Client: Which surface of the target does this antibody Fv cover? The target is an HPr-rel-A system PqqD family protein from Ignavibacteria.
Target sequence: MVNFIIPENIAISESGFLFLAGTGETFTLNQIGKEIFNLIRSKSSEEEIINSIVNDYDIDKATAHKDFADFISQLKHYSILKEA
Starting Fv: VH: QVQLVQSGAEVKKPGSSVKVSCKASGGNFGLFTISWVRQAPGQGLEWMGWIYPLDGITNYAQKFQGRVIITADESSNTAYMELNSLKSEDTAVYYCAKVLQLKLSSGIIVNYEIPDIWGQGTMVTVSS VL: DIVLTQTPLSLPVSLGDQASISCRSSQSLLDSHGDNQLHWYLQKPGQSPKLLIYKASNRASGVPDRFSGSGSGTDFTLKISRVEAEDLGVYFCSQSLSASSITFGAGTKLELK

Here is the predicted structure of the unmutated complex.
């Protein structure tokens, strides 16, 4: 089971805006992305996150897994999160 | 298409302030990062700072820190740049620009700090 | 600040010529994600700058394929395969390695002989 860590120096604003001082890149997360980010930061398991998405957005579990995987892959690419 | 329209030319005395407006049409203004760049006559381009209008988050070039104030009014889709304590070397054309954005498959919007769509520029003349 | 040095400062051409403009950075512009944070602009007389190339080699929307960018690290090149009248003006390189320290080259004027 892979755990994800968001480095302590990564902060996200109320609107989902995040600034990487090292690269100068900025990102805006949509509402579902903000929820996933905050759940990861609060150390929720992948299963808990998937269940939250299914419940909050009324989508099937397979779709939720795909969206989560895409989101994680993109955050890893930009070093916004890493595997523990 | 996003368009940026700036306020008209201004003539100012040394020691005064100027506030240039930049009105956006098209797109979602709250999600634009707006950058400000100036160009003195016959000179190159000089970056001043940027703002993310939805949260009002700003970042200023060190040279202008303490003299520049960048703000935004989401209700009017307008960004502002105010430069205080004007000097003759502040005579320039002042541009606003929307930075380049890419939307990822996850719905994440990446803002590259790369001015993409520029306003027409505002000439500010500081004469002693 | 990162200094960008453009050569030549003036490039006289005939229409249809190939043109090549160089930008050298005082330090590497390769970021931790493998992207070169070097960009190219054209400013025609009396107009705002127009983004041509971002991250060394990517053409911006609406930019003709006669424009190409190349290079990595500290040395970058903009090429125009066949110069047209609308391409005349001043070309600037720009770097955005840090969002708090964005700088521009002094420009290369592309003009008719």
């Amino acid at each position: 089971m892979v755990n994800f860590i968001i480095p302590e120096n990564i902060a996200i604003s109320e609107s989902g805006f995040l600034f990487l001082a090292g690269t100068g890149e900025t990102f805006t997360l949509n509402q579902i992305g903000k929820e996933i980010f905050n759940l990861i930061r609060s150390k929720s398991s992948e299963e808990e996150i998937i269940n939250s998405i299914v419940n909050d957005y009324d989508i099937d579990k397979a779709t939720a897994h795909k969206d989560f995987a895409d989101f994680i892959s993109q955050l890893k690419h930009y070093s916004i999160l890493k595997e523990a | 298409q996003v368009q940026l329209v700036q306020s008209g030319a201004e003539v100012k005395k040394p020691g005064s302030s100027v506030k240039v407006s930049c009105k956006a049409s098209g797109g979602n203004f709250g999600l634009f990062t707006i950058s400000w760049v100036r160009q003195a006559p016959g000179q190159g381009l000089e970056w001043m700072g940027w703002i993310y209008p939805l949260d009002g988050i700003t970042n200023y070039a060190q040279k202008f820190q303490g003299r520049v104030i960048i703000t935004a009014d989401e209700s009017s889709n307008t960004a502002y740049m105010e430069l205080n304590s004007l000097k003759s070397e502040d005579t320039a054309v002042y541009y606003c620009a929307k930075v380049l954005q890419l939307k990822l498959s996850s719905g994440i919007i990446v803002n590259y700090e790369i001015p993409d769509i520029w306003g027409q520029g505002t000439m500010v003349t500081v004469s002693s | 600040d990162i200094v960008l040095t453009q050569t030549p400062l003036s490039l006289p051409v005939s229409l249809g010529d190939q043109a090549s403009i160089s930008c050298r950075s005082s330090q590497s512009l390769l970021d931790s994600h493998g992207d070169n944070q070097l960009h190219w602009y054209l400013q025609k007389p009396g107009q705002s700058p127009k983004l041509l190339i971002y991250k060394a080699s990517n053409r911006a929307s609406g930019v003709p394929d006669r424009f190409s960018g190349s290079g990595s690290g500290t040395d970058f090149t903009l090429k125009i395969s066949r110069v047209e009248a609308e391409d005349l003006g001043v070309y600037f390189c720009s770097q955005s390695l840090s969002a708090s320290s964005i700088t521009f080259g002094a420009g290369t004027k592309l003009e008719l002989k």

Consultant: It covers a patch of strands around target Phe17 and Glu25 to Leu29, plus the neighboring helix bearing Phe71, Gln74 and Tyr78. The heavy chain (HC) makes most of the contacts, while the light chain (LC) sits near target Glu25. Numbering is sequential along each chain. All structures and binding effects here are computed, not measured. Each round is compared with the parent, the best design so far.

Client: What does HC isoleucine 108 to valine do?

Consultant: It is expected to reduce affinity. In CDR-H3, Ile108 nestles against target Phe27, Leu29, Phe71 and Leu75. Valine keeps the strand residues but loses the helical Phe71 and Leu75, suggesting it is too short to span this hydrophobic patch.

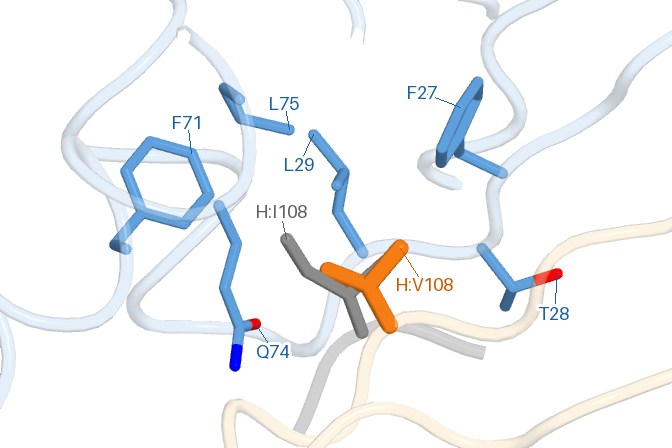
HC isoleucine 108 to valine near target Phe27, Leu29, Phe71 and Leu75, with the old side chain gray, the new one orange and target residues blue. Only one of the repeated predictions is pictured each time, with dashes for its possible hydrogen bonds; the text goes by what most predictions agree on, which may be fewer bonds.

Client: And HC leucine 54 to tryptophan, in CDR-H2?

Consultant: That design is predicted to bind far more weakly. Leu54 rests on target Ser15, and with tryptophan the complex cannot be modelled reliably. The large ring may not fit beside that loop.

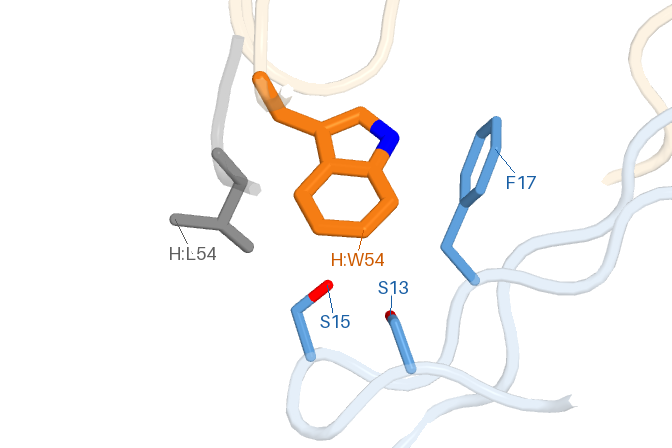
HC leucine 54 to tryptophan, with target Ser13, Ser15 and Phe17.

Client: How about HC tyrosine 52 to phenylalanine, isoleucine 108 to tyrosine and valine 110 to methionine together?

Consultant: They are predicted to be severely damaging. In the parent, Tyr52 touches target Phe17 and hydrogen-bonds to Thr28, while Ile108 and Val110 flank target Phe27. No dependable arrangement emerges for the variant. Removing the hydroxyl or crowding the hydrophobic patch could be responsible, but this round cannot separate them.

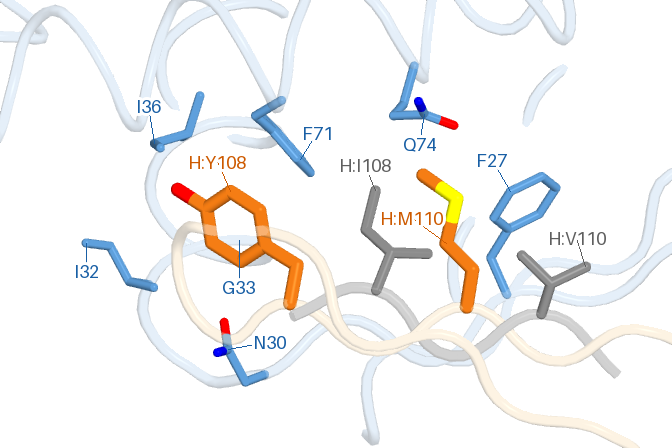
HC isoleucine 108 to tyrosine and valine 110 to methionine, near target Phe27, Phe71 and Gln74.

Client: What about HC leucine 104 to phenylalanine, serine 105 to threonine and asparagine 111 to tryptophan?

Consultant: This is expected to be a much weaker binder. Leu104 and Ser105 normally meet target Gln74, and Asn111 bonds to target Thr26 through both backbone and side chain. All the replacements add bulk, but with the binding geometry uncertain, none can be singled out.

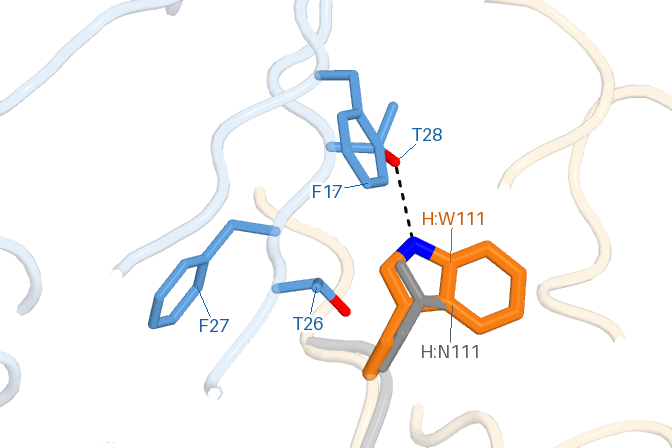
HC asparagine 111 to tryptophan, with target Phe17, Thr26, Phe27 and Thr28.

Client: And HC leucine 104 to tryptophan alone?

Consultant: It is predicted to diminish binding sharply. Leucine lies against target Gln74 on the helix, whereas tryptophan yields no trustworthy model of the complex. Its rigid ring may be a poor shape for that surface.

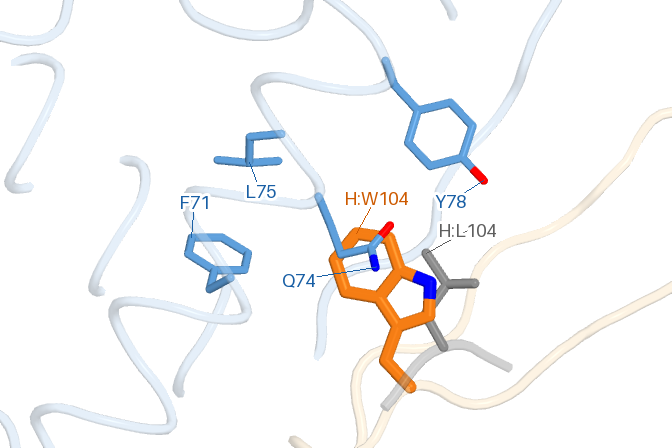
HC leucine 104 to tryptophan, with target Phe71, Gln74, Leu75 and Tyr78.

Client: Then HC leucine 104 to proline?

Consultant: It is expected to reduce affinity greatly, again leaving the Fv's placement unresolved. Proline lacks leucine's reach toward target Gln74 and constrains the backbone, so it may distort CDR-H3. Size alone is unlikely to explain this position.

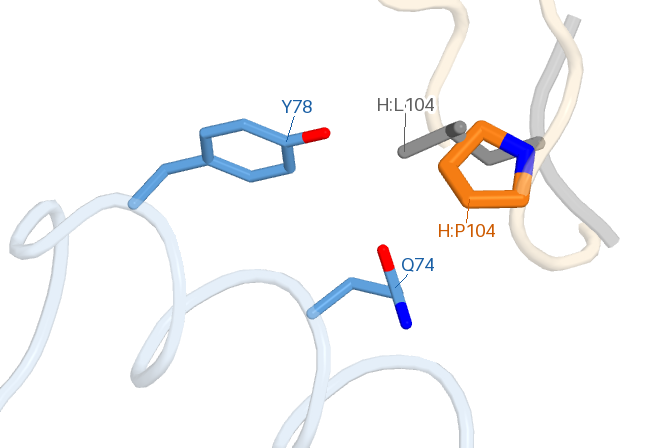
HC leucine 104 to proline, with target Gln74 and Tyr78.

Client: Suppose we combine HC asparagine 111 to glutamine with LC histidine 33 to arginine and alanine 99 to valine?

Consultant: The combination is predicted to be tolerated, with little net change, so the parent stays. Gln111 keeps the backbone bonds to target Thr26, while its side chain bonds to Thr28 instead. Arg33 turns a hydrogen bond with target Glu25 into a salt bridge and adds contact with His77. Val99, like alanine, touches target Phe19 and Gly24. Gains and losses could be cancelling.

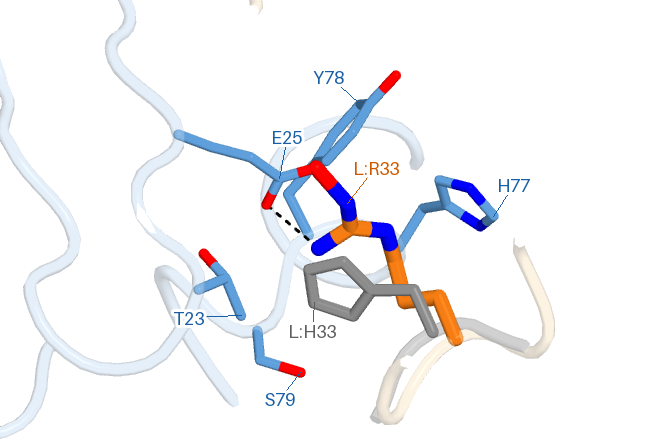
LC histidine 33 to arginine, near target Glu25, His77 and Tyr78.

Client: What happens with HC asparagine 111 to serine?

Consultant: The design is predicted to bind much more weakly, and its contacts cannot be assigned with confidence. Asparagine and glutamine both reach a threonine on the target strand with their amides. Serine is polar too, but perhaps too short.

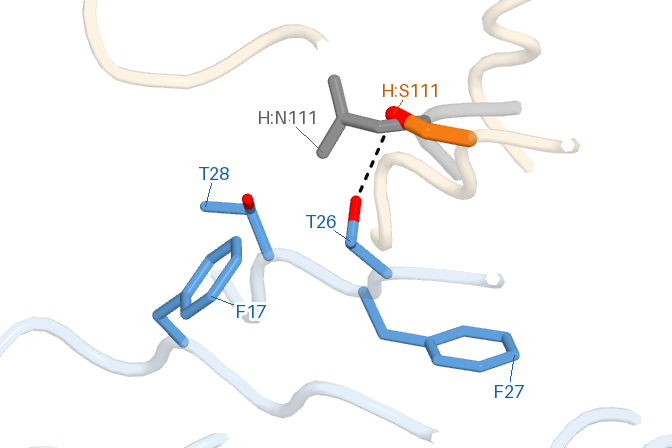
HC asparagine 111 to serine, with target Phe17, Thr26, Phe27 and Thr28.

Client: And HC valine 110 to isoleucine?

Consultant: This is predicted to be highly damaging. Val110 sits against target Phe27 and Tyr78, and isoleucine gives no reliable model. So large an effect from one added carbon hints at a tight space, though no contacts confirm that.

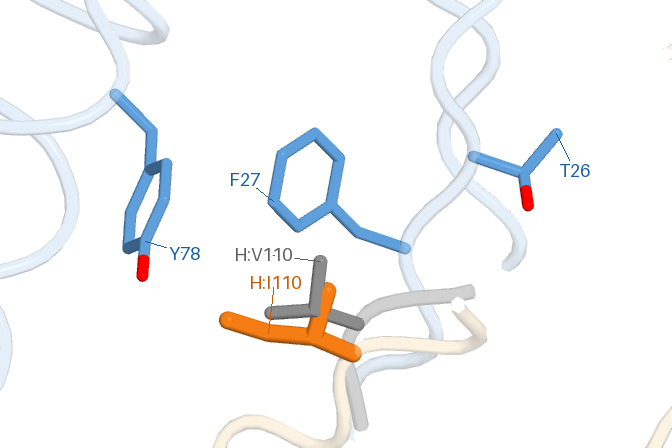
HC valine 110 to isoleucine, with target Thr26, Phe27 and Tyr78.

Client: What does HC leucine 54 to isoleucine do?

Consultant: It is expected to enhance affinity, and this design becomes the parent. Both residues rest on target Ser15. Elsewhere, HC Trp50 loses touch with target Phe19 and HC Asn111 loses a backbone bond to Thr26, so the contacts do not explain the gain. A compact side chain branching near the backbone may simply suit this spot.

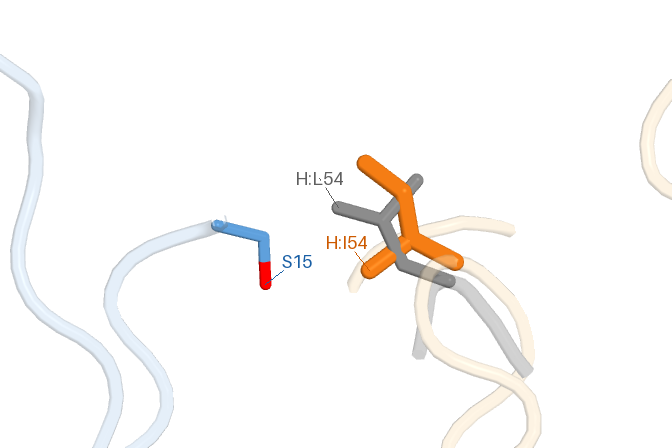
HC leucine 54 to isoleucine, beside target Ser15.

Client: How do HC tyrosine 52 to serine, HC serine 106 to threonine and LC alanine 99 to histidine fare together?

Consultant: They are predicted to diminish binding. Ser52 still touches target Phe17, and His99 trades target Gly24 for Phe19 and Ala21. Thr106 keeps a side-chain bond to target Gln74 but loses serine's backbone bonds to Asp70 and Gln74 and its contact with Phe71. HC Ile108 also leaves target Leu75. A looser hold on the helix is a plausible cause, though no substitution is isolated.

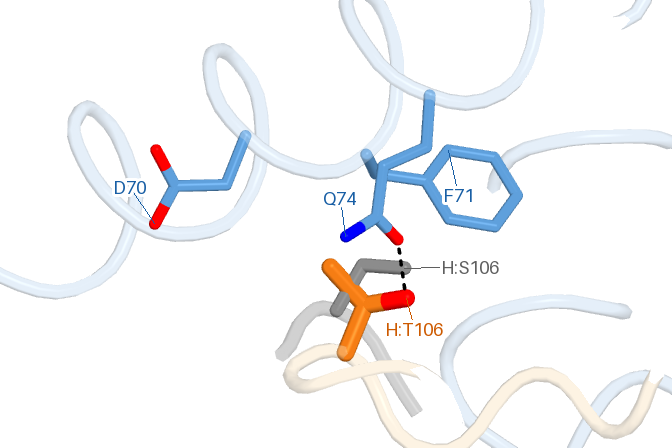
HC serine 106 to threonine, with target Asp70, Phe71 and Gln74.

Client: And HC threonine 33 to isoleucine, with LC glutamine 37 to arginine and serine 98 to aspartate?

Consultant: This is expected to be a stronger binder, and all three substitutions carry forward. HC Ile33 settles against target Phe17, which threonine only grazes. LC Arg37 brushes target Glu25, where glutamine has no lasting contact, and LC Asp98 gives up a faint contact with target Thr23. HC Tyr52 also gains a hydrogen bond to target Ser15. Better hydrophobic cover or a complementary charge could help, but the credit belongs to the set.

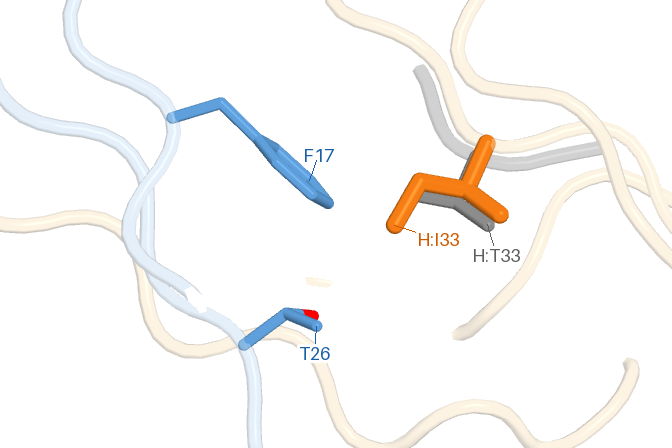
HC threonine 33 to isoleucine, with target Phe17 and Thr26.

Client: What about HC leucine 104 to asparagine?

Consultant: It is expected to reduce affinity. In this parent, Leu104 lies against target Gln74 and Tyr78. Asparagine gains a hydrogen bond to Gln74 but loses Tyr78, and HC Ser105 loses its bonds to target Asp70 and Gln74. Leucine's particular nonpolar shape seems to seat the loop better than any replacement tried.

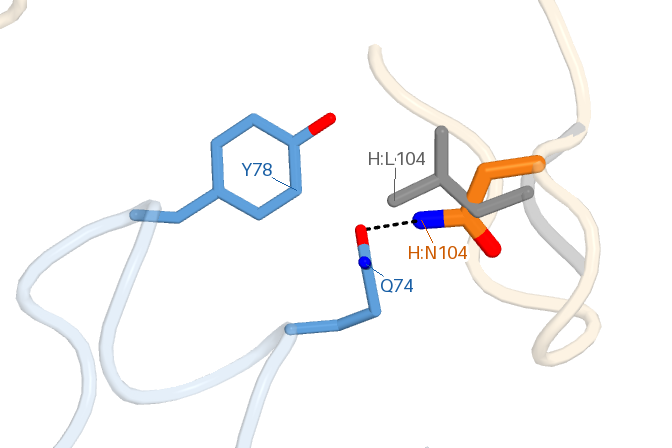
HC leucine 104 to asparagine, with target Gln74 and Tyr78.

Client: And HC aspartate 55 to glutamate?

Consultant: Predicted affinity is about the same, so the parent keeps aspartate. Both carboxylates hydrogen-bond to target Ser13 and Ser15. Glutamate adds some packing and a bond to the Ser15 backbone, but its extra flexibility may offset them.

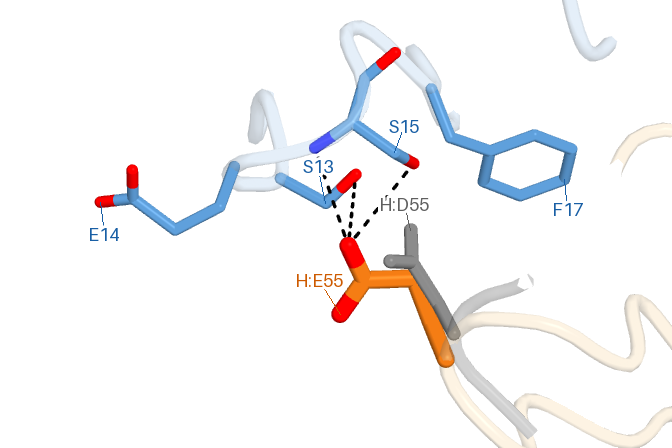
HC aspartate 55 to glutamate, near target Ser13, Ser15 and Phe17.

Client: What does HC glycine 107 to arginine do?

Consultant: It is predicted to diminish binding greatly. Glycine only skims target Thr28 and Asn30. Arginine bonds to the Asn30 backbone, lies against target Ile32, Gly33 and Phe71, and forms a salt bridge with Asp67. However, HC Ser105 loses its bonds to target Asp70 and Gln74, and HC Ser106 leaves Asp70. The new contacts apparently come at the cost of shifting the loop's position on the helix.

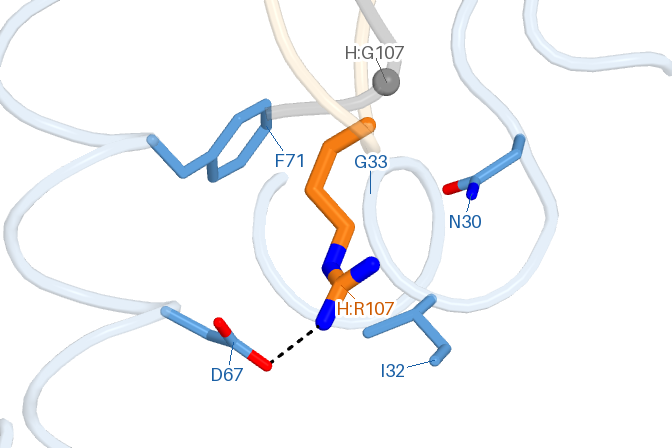
HC glycine 107 to arginine, with target Asn30, Ile32, Gly33, Asp67 and Phe71.

Client: And LC aspartate 31 to leucine, in CDR-L1?

Consultant: It is predicted to boost binding and is kept. Asp31 puts a negative charge close to target Glu25, whereas leucine packs against that residue, probably relieving repulsion. LC His33 gains contact with target His77, and LC Ala99 forms a backbone bond with Gly24, although HC Ile33 loses its packing against target Phe17.

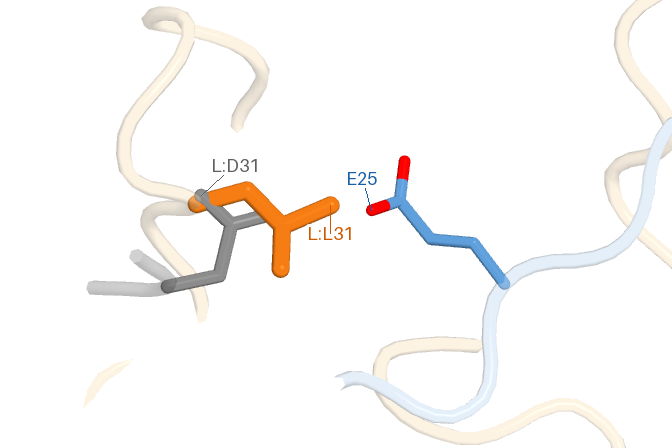
LC aspartate 31 to leucine, beside target Glu25.

Client: Which design comes out best overall?

Consultant: This last one, which is predicted to bind far more tightly than the start, with a confidently modelled interface. It carries HC threonine 33 to isoleucine and leucine 54 to isoleucine, plus LC aspartate 31 to leucine, glutamine 37 to arginine and serine 98 to aspartate. In this model, LC Arg37 forms a salt bridge with target Glu25.
Final Fv: VH: QVQLVQSGAEVKKPGSSVKVSCKASGGNFGLFIISWVRQAPGQGLEWMGWIYPIDGITNYAQKFQGRVIITADESSNTAYMELNSLKSEDTAVYYCAKVLQLKLSSGIIVNYEIPDIWGQGTMVTVSS VL: DIVLTQTPLSLPVSLGDQASISCRSSQSLLLSHGDNRLHWYLQKPGQSPKLLIYKASNRASGVPDRFSGSGSGTDFTLKISRVEAEDLGVYFCSQSLDASSITFGAGTKLELK

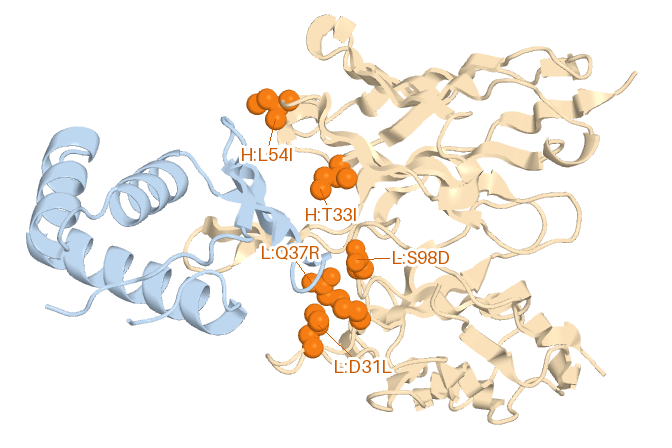
The whole final complex, with the target pale blue, the binder pale orange and side chains that differ from the start as orange spheres.

Client: So what does this target want from a binder?

Consultant: The predictions favor a closely fitted CDR-H3. HC Ile109 and Asn111 pair backbone to backbone with target Thr28 and Thr26, and an amide side chain suits position 111. HC Leu104, Ile108 and Val110 supply aliphatic shapes matched to target Phe27, Leu29 and the helix. HC Ser105 and Ser106 hydrogen-bond to target Gln74, with glycine favored beside them at 107.

In CDR-H2, the predictions favor Trp50, Tyr52 and Ile57 around target Phe17, isoleucine at 54, and either acidic residue at 55 for target Ser13 and Ser15. Around target Glu25, they favor nonpolar LC Leu31, a hydrogen-bond donor at LC 33 and possibly the positive charge of LC Arg37.

They argue against a negative charge beside target Glu25, tryptophan at HC 54 or 104, proline or asparagine at 104, shorter side chains at 108 or 111, a larger one at 110, and new contacts that cost CDR-H3 its hold on the target helix.